Designing a nanobody against a Paenibacillus pentapeptide repeat protein

The surface covered by the binder lies mostly toward the C-terminal end of the target, a pentapeptide repeat-containing protein from Paenibacillus. It consists of a short helix and neighbouring loops, with a mix of aromatic and charged side chains.

Target sequence: MLQDKEITVNELLGYIRSGQKNFCRIEVLDIGEVKGEVCDDIVFKECGMAVDFSGSSFRNAKFIDCNIKTCSFKNTDLTNAEFIGNGVCSVEFYNAQIEGILFQNNYWHGFELTQEDIMRMVREEFYVE

Starting nanobody: QVKLEESGGGLVQAGRSLRLSCAASEHTLSKYNVGWFRQAPGKERESVAVIYAEDGSTSYADSVKGRFTISRDNAKKTLYLQMNSLKPEDTAVYYCAAFKGFNLDSASWGQGTQVTVSS

A model of the two together, with the target as the first chain:
């Protein structure tokens, strides 16, 4: 378990590629990309990040009590993933695979989003005309 | 860009009603999620009510459910907020917004209209 650290996106990518699965109270300080990576079974608990994860796999992954504002999960595999208790302002889910997803207690500008909202979010691209 | 202008704010006694309007420019609002947001002094801007472009369904903040109603008239390019049973806690600057994909960072915003509810 990696915990109680401030890291860069490049360090995060290195941990993911080395097989690290559990991240607790990790702050990713910079903005960057972790695209097309295999992040299956990863657990982020009480973490903060602003990462472009487009095209990555997050099967069975968990995001618990995280601040993931401005992250992108565009074109990801989120099969059986869990998003519980997160701040999701400006988080893009367009075209993500969400079969079996658990989406509870996530907040968007003071609104609590429901399971119906994630189904809507995967259908709406952020800035297409 | 959608250009938006709010109107209808003012000073009102608690328990009374106001109706806010938001006029849009030449753009059609039917392509956008549209909503009302508010900001009280010293607080972050918060969602009040939203109409979703995809299906026309609505969402409301818990604090306004049953008292406020969002609506739109696409022919008039106008968004409305009917505010009934107003409380001092509703005092804020009210903004209308047009946005896509749950993305407020690139939203079009109006200039705001002040609503003040006296006890």
């Amino acid at each position: 378990m990696l915990q109680d650290k401030e890291i860069t996106v490049n360090e995060l990518l290195g941990y993911i590629r080395s097989g690290q699965k559990n991240f607790c109270r990790i702050e990713v300080l910079d903005i960057g990309e972790v695209k097309g990576e295999v992040c299956d079974d990863i657990v982020f608990k009480e973490c903060g990040m602003a990462v472009d994860f487009s095209g990555s796999s997050f099967r069975n992954a968990k995001f618990i009590d995280c601040n993931i504002k401005t992250c992108s999960f565009k074109n990801t595999d989120l099969t059986n993933a869990e998003f519980i208790g997160n701040g999701v302002c400006s988080v893009e889910f367009y075209n993500a695979q969400i079969e079996g997803i658990l989406f509870q207690n996530n907040y968007w500008h003071g609104f609590e989003l429901t399971q119906e909202d994630i189904m809507r979010m995967v259908r709406e691209e952020f800035y297409v005309e | 860009q959608v250009k938006l202008e709010e109107s209808g704010g003012g000073l009102v006694q608690a328990g009374r009603s106001l109706r806010l309007s938001c006029a849009a420019s030449e753009h059609t609002l039917s392509k956008y999620n549209v909503g009302w947001f508010r900001q009280a002094p010293g607080k972050e801007r918060e969602s009040v009510a939203v109409i979703y472009a995809e299906d026309g369904s609505t969402s409301y903040a818990d604090s306004v459910k049953g008292r406020f109603t969002i609506s739109r008239d696409n022919a008039k390019k106008t968004l409305y907020l009917q505010m009934n049973s107003l409380k001092p806690e509703d005092t804020a600057v009210y903004y209308c917004a047009a946005f896509k994909g749950f993305n407020l960072d690139s939203a079009s915003w109006g200039q705001g209209t002040q609503v003040t509810v006296s006890s």

Structures and outcomes alike are computed, not measured, with each substitution judged from the predicted interface. Numbering runs sequentially along each chain and follows no antibody scheme. All substitutions are in the binder, and each trial is made on and compared with the template, the best design so far.

Trial 1. In CDR1, Asn33 hydrogen-bonds to target Glu124. In CDR3, Phe102 nestles among target Trp108, Leu113, Arg120 and Met121. How would you characterise the predicted effect of N33R/F102L on binding? Result: Strongly unfavourable. No reliable complex emerges. Leucine may underfill the space around the ring, or arginine may be too long despite a charge that suits Glu124.

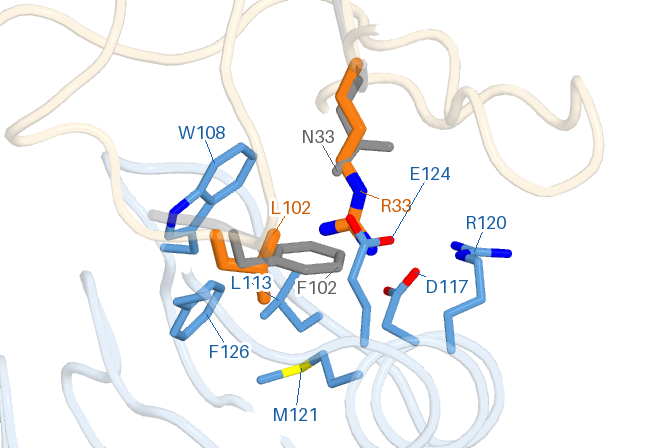
N33R/F102L near target Trp108, Met121 and Glu124, with old side chains in gray, new ones in orange and target residues in blue. Dashes in these pictures mark polar contacts in a single prediction; a bond that most other predictions lack is treated as absent in the text.

Trial 2. Phe99 in CDR3 rests against target Trp108. Is the binder predicted to bind better with F99Y? Result: Yes, better, and this variant becomes the template. Tyrosine keeps the aromatic contact with Trp108. Its hydroxyl finds no evident partner on the target, so the contacts do not explain the gain.

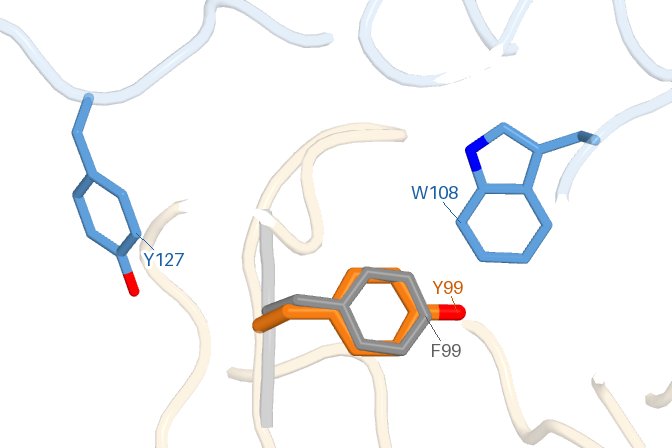
F99Y with target Trp108 and Tyr127.

Trial 3. In CDR3, Asn103 lies against target Phe126, and Leu104 against target Trp108 and His109. How does N103V/L104K alter predicted recognition of the target? Result: Recognition worsens sharply, and the binder's placement becomes uncertain. Valine removes a polar amide while lysine brings a charge up to aromatic rings. Either could be responsible.

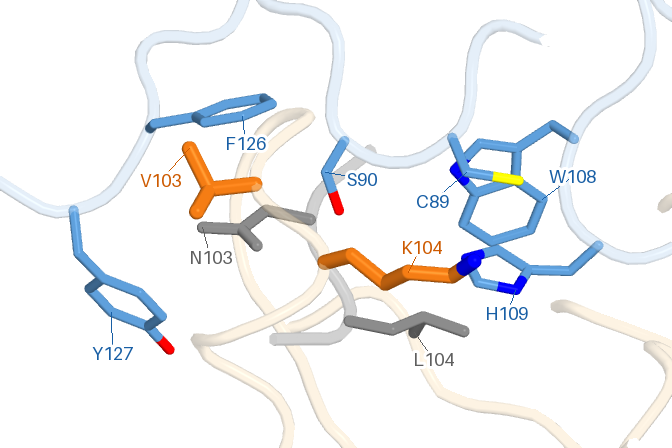
N103V/L104K laid onto the template's pose, with target Trp108, His109 and Phe126.

Trial 4. Asn103 contacts target Phe126, while Ser106, also in CDR3, only grazes target Tyr127. Is the N103D/S106Y variant predicted to be better, worse or tied? Result: Worse. Asp103 stays against Phe126 and hydrogen-bonds to the Tyr127 backbone, Tyr106 leans on Tyr127, and binder Ser47 gains contact with target His109. However, binder Asp105 loses its hydrogen bond to target Ser90. That loss, or the cost of partly burying a new charge, may outweigh the additions.

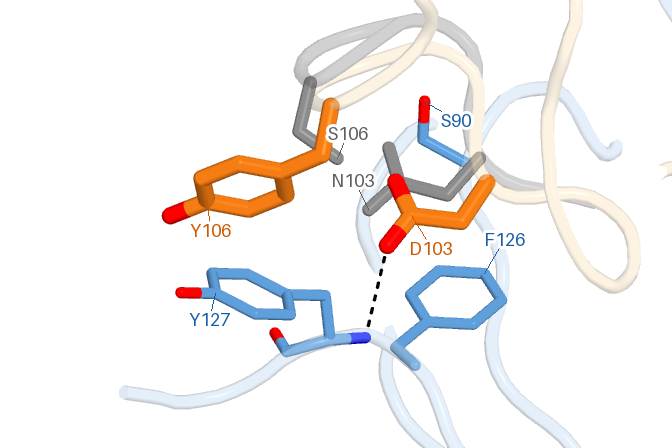
N103D/S106Y with target Ser90, Phe126 and Tyr127.

Trial 5. In CDR3, Lys100 brushes target Glu124, and the Gly101 backbone hydrogen-bonds to the same residue. Would one anticipate weaker binding from K100S/G101A? Result: Yes, much weaker binding is anticipated, with no dependable model of the complex. Glycine may permit a backbone shape that alanine resists, and serine gives up a positive charge near an acidic residue. The two effects cannot be separated here.

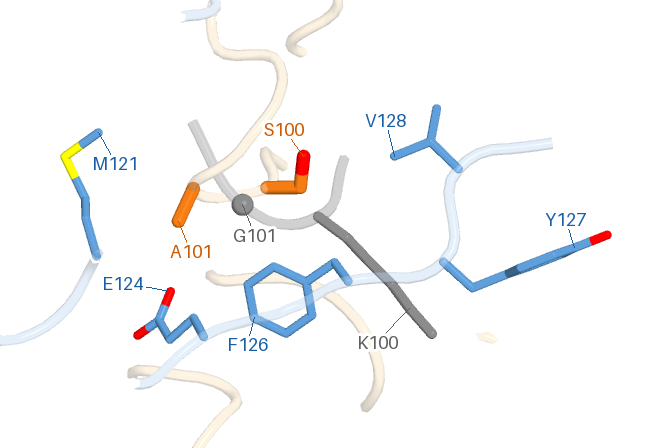
K100S/G101A with target Glu124, Tyr127 and Val128.

Trial 6. Tyr32 in CDR1 has no lasting contact with the target, whereas Asn103 touches target Phe126. What is the predicted effect of Y32W/N103H on binding? Result: Very unfavourable. The binder finds no convincing position. Histidine may fit poorly beside Phe126, although tryptophan could also disturb CDR1 without touching the target.

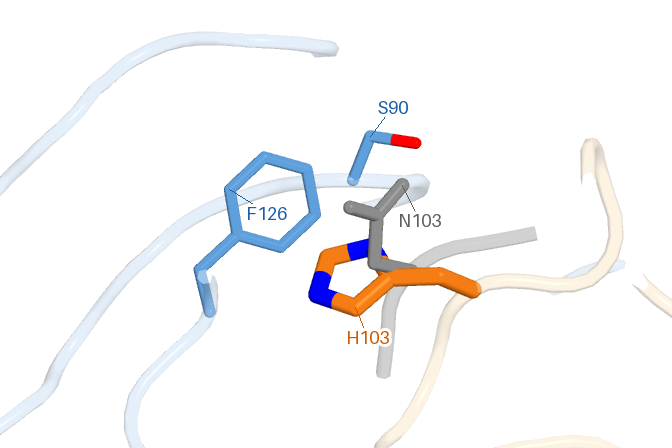
N103H with target Ser90 and Phe126.

Trial 7. In CDR2, Tyr52 lies along target Arg120, and Glu54 forms salt bridges with target Arg120 and Arg123. Is better binding expected with Y52Q/E54I? Result: No, far worse, and the predicted arrangement is unreliable. The pair removes both an aromatic face and a negative charge, two good partners for arginine, which probably leaves CDR2 with little hold on the helix.

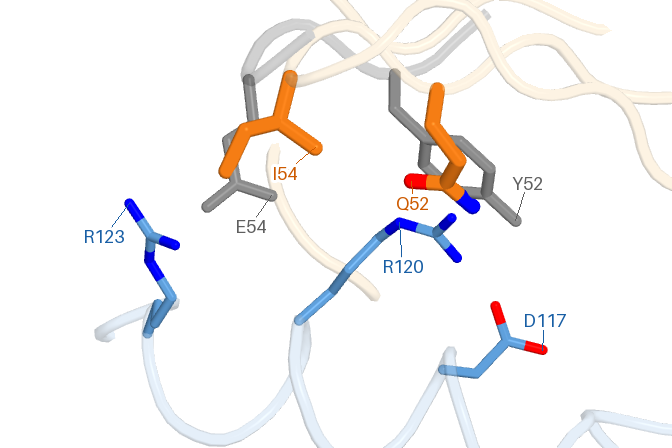
Y52Q/E54I with target Asp117, Arg120 and Arg123.

Trial 8. Leu104 sits against target Trp108 and His109, and Ser106 is just within reach of target Tyr127. How does L104T/S106Q change predicted recognition? Result: Recognition improves greatly, and this variant becomes the template. Thr104 keeps both ring contacts and adds a hydrogen bond to His109, while Gln106 settles against Tyr127. The backbones of Thr104 and binder Asp105 now hydrogen-bond to target Ser90. Binder Phe37 also reaches His109, and binder Val50 reaches Trp108. A smaller, polar residue at 104 may let the loop sit closer while glutamine extends its reach, but neither substitution is tested alone.

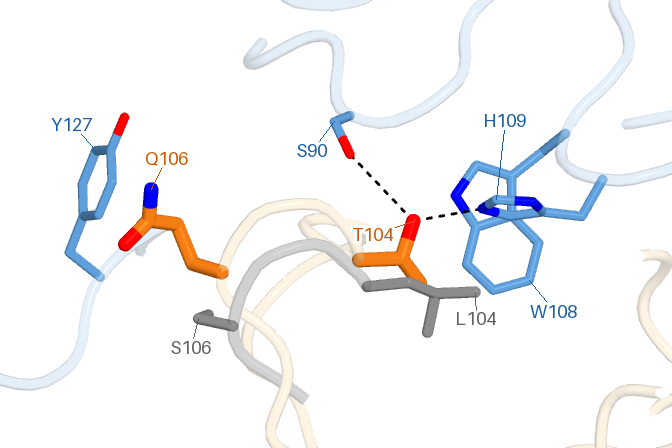
L104T/S106Q with target Ser90, Trp108, His109 and Tyr127.

Trial 9. Glu54 pairs with target Arg120 and Arg123 but also lies near the like-charged target Glu124. In this template, Asn103 both touches target Phe126 and hydrogen-bonds to its backbone. Does the prediction make E54S/N103T better, worse or a tie? Result: Worse by a wide margin, with no trustworthy binding geometry. Any relief from repulsion seems too small to pay for removing the salt bridges, the amide or both.

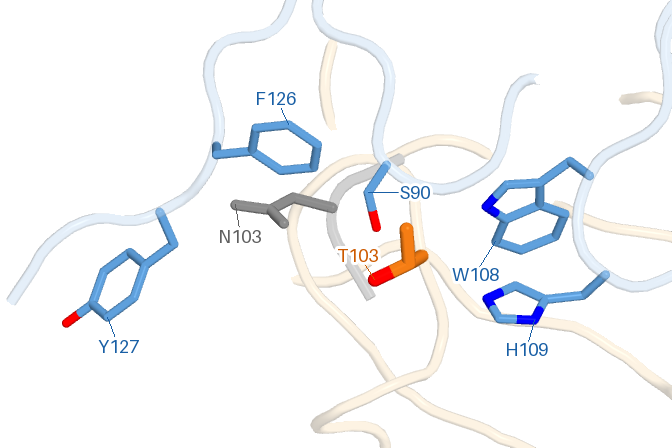
N103T with target Ser90, Phe126 and Tyr127.

Trial 10. Asn33 hydrogen-bonds to target Glu124, and Tyr99 rests on target Trp108. Would one expect N33T/Y99L to bind less well than the template? Result: Yes, far weaker binding is expected, and the complex is poorly defined. Threonine may fall short of Glu124, and leucine lacks the flat ring that both phenylalanine and tyrosine offer Trp108. Either change could account for the drop.

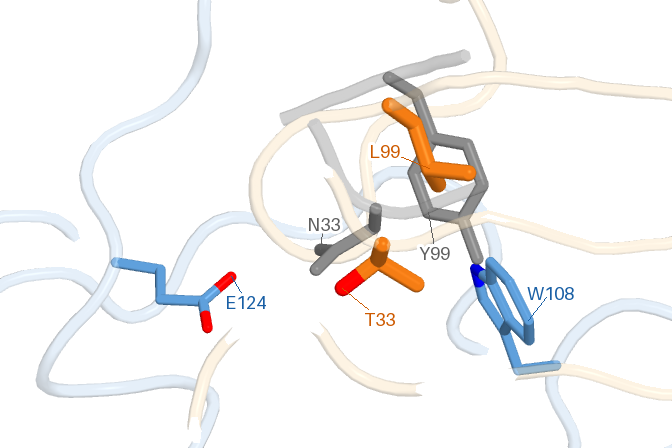
N33T/Y99L with target Trp108 and Glu124.

Trial 11. Asp55 in CDR2 forms a salt bridge with target Arg120. How would you describe the predicted effect of D55F? Result: Highly unfavourable. This substitution alone leaves the binder without a credible docking position. An aromatic ring can stack with arginine, but here it apparently cannot replace a small, negatively charged side chain.

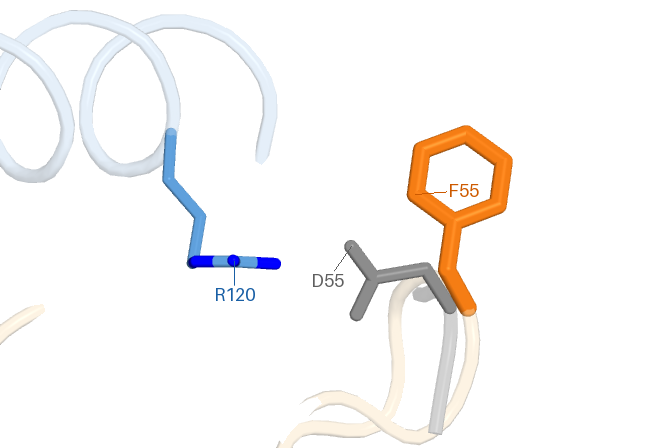
D55F laid onto the template's pose, with target Arg120.

Trial 12. Ser57 in CDR2 hydrogen-bonds to target Arg120. Does S57Y give better predicted binding? Result: No, worse. Tyr57 lies against target Glu116 and Arg120 without the serine's hydrogen bond. Binder Tyr52 gains a hydrogen bond to target Asp117, and binder Ser47 gains contact with target Trp108. Against that, binder Glu54 and Phe102 lose their hold on Arg120, and Ser47 loses a hydrogen bond to the target His109 backbone. The bulky ring seems to unsettle the network around the arginine.

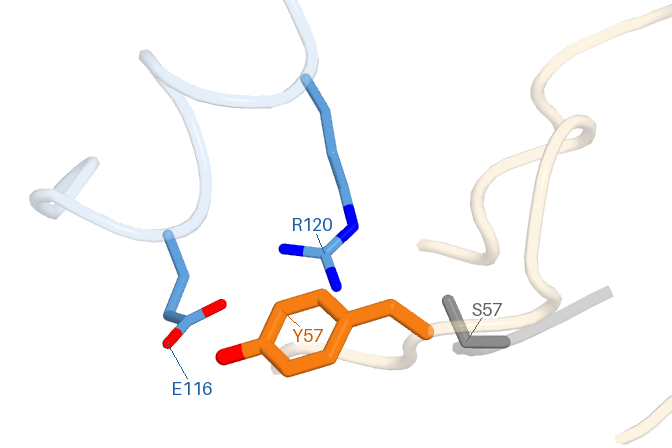
S57Y with target Glu116 and Arg120.

Trial 13. Ser57 hydrogen-bonds to target Arg120, and Asn103 to the backbone of target Phe126. What does S57E/N103M do to predicted recognition? Result: Recognition worsens greatly. Glu57 hardly meets Arg120 despite its opposite charge, and Met103 touches target Ser90 and Phe126 without the hydrogen bond. Binder Tyr52 and Glu54 gain contacts with target Asp117 and Arg123 respectively, but binder Lys100 leaves target Val128 and binder Phe102 leaves Arg120. Both longer side chains probably fit less well than the short polar ones they replace.

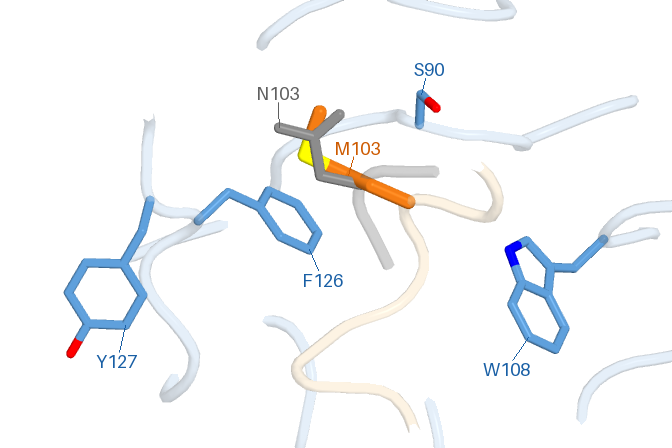
N103M with target Ser90, Phe126 and Tyr127.

Trial 14. Glu54 bridges target Arg120 and Arg123. Phe102 sits among target Trp108, Leu113, Arg120 and Met121, with its backbone hydrogen-bonded to target Ser90 and Trp108. Which tag fits the prediction for E54Q/F102V: better, worse or tie? Result: Much worse, with no settled binding mode. Glutamine keeps the shape of glutamate but not its charge, and valine fills far less space than phenylalanine. Both losses are plausible causes.

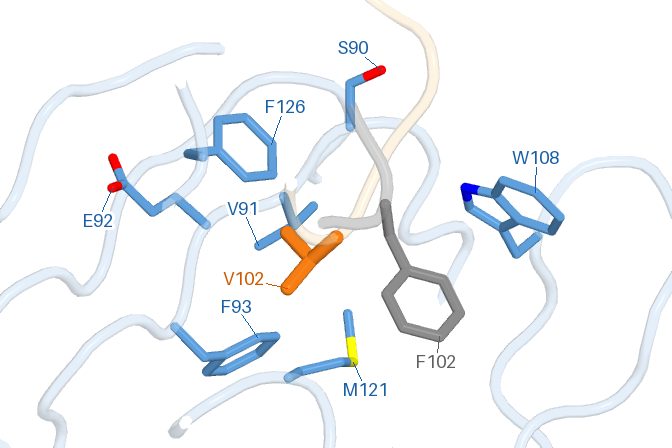
F102V laid onto the template's pose, with target Ser90, Trp108 and Met121.

Trial 15. Asn103 lies against target Phe126 and hydrogen-bonds to its backbone. Would one anticipate weaker binding from N103S? Result: Yes, much weaker binding is anticipated, and the complex cannot be modelled with confidence. Here position 103 changes alone. Serine is polar but shorter, which suggests that the reach and shape of the amide matter. That fits the setbacks in every other variant at this position, including the milder one containing the similarly shaped aspartate.

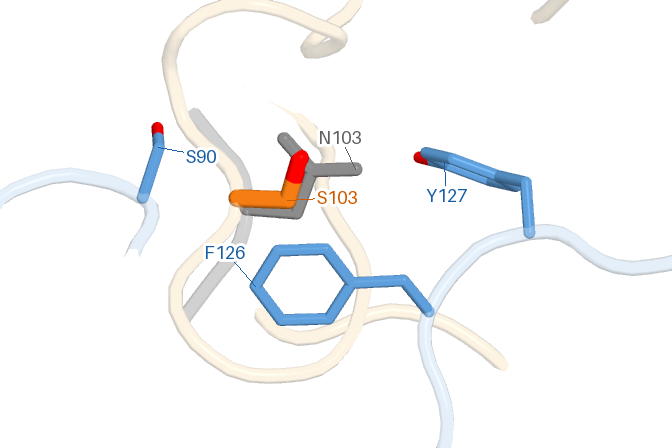
N103S with target Ser90, Phe126 and Tyr127.

The best design overall comes from trial 8 and carries F99Y/L104T/S106Q. It is predicted to bind far better than the starting nanobody, although its modelled interface is only moderately confident.

Final nanobody: QVKLEESGGGLVQAGRSLRLSCAASEHTLSKYNVGWFRQAPGKERESVAVIYAEDGSTSYADSVKGRFTISRDNAKKTLYLQMNSLKPEDTAVYYCAAYKGFNTDQASWGQGTQVTVSS

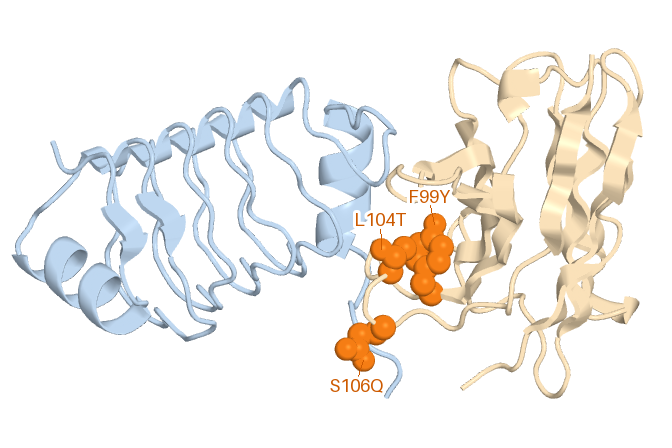
The final complex, with the target in pale blue, the binder in pale orange and the side chains that differ from the start as orange spheres.

The predictions favour a binder that surrounds target Trp108 and His109. Binder Phe102 provides a large ring between Trp108 and the helix, and tyrosine is preferred to phenylalanine at binder position 99. Small, polar Thr104 together with Gln106 suits the surface formed by target Ser90, His109 and Tyr127. Binder Phe37, Ser47, Val50, Ser59 and Ala61 complete the cover over target Trp108, His109 and Phe111, though none is varied here.

At target Arg120 and Arg123, the predictions favour keeping the binder's acidic Glu54 and Asp55, aromatic Tyr52 and small Ser57. Along the target's tail, they favour binder Asn103 at Phe126, with binder Asn33, Lys100 and Gly101 left in place. Single substitutions support the choices at 55, 57, 99 and 103, while the rest rely on paired changes and modelled contacts.

The changes to avoid, according to these predictions, are removing acidic groups from CDR2, enlarging position 57, trading the rings at 99 or 102 for aliphatic side chains, and replacing Asn103.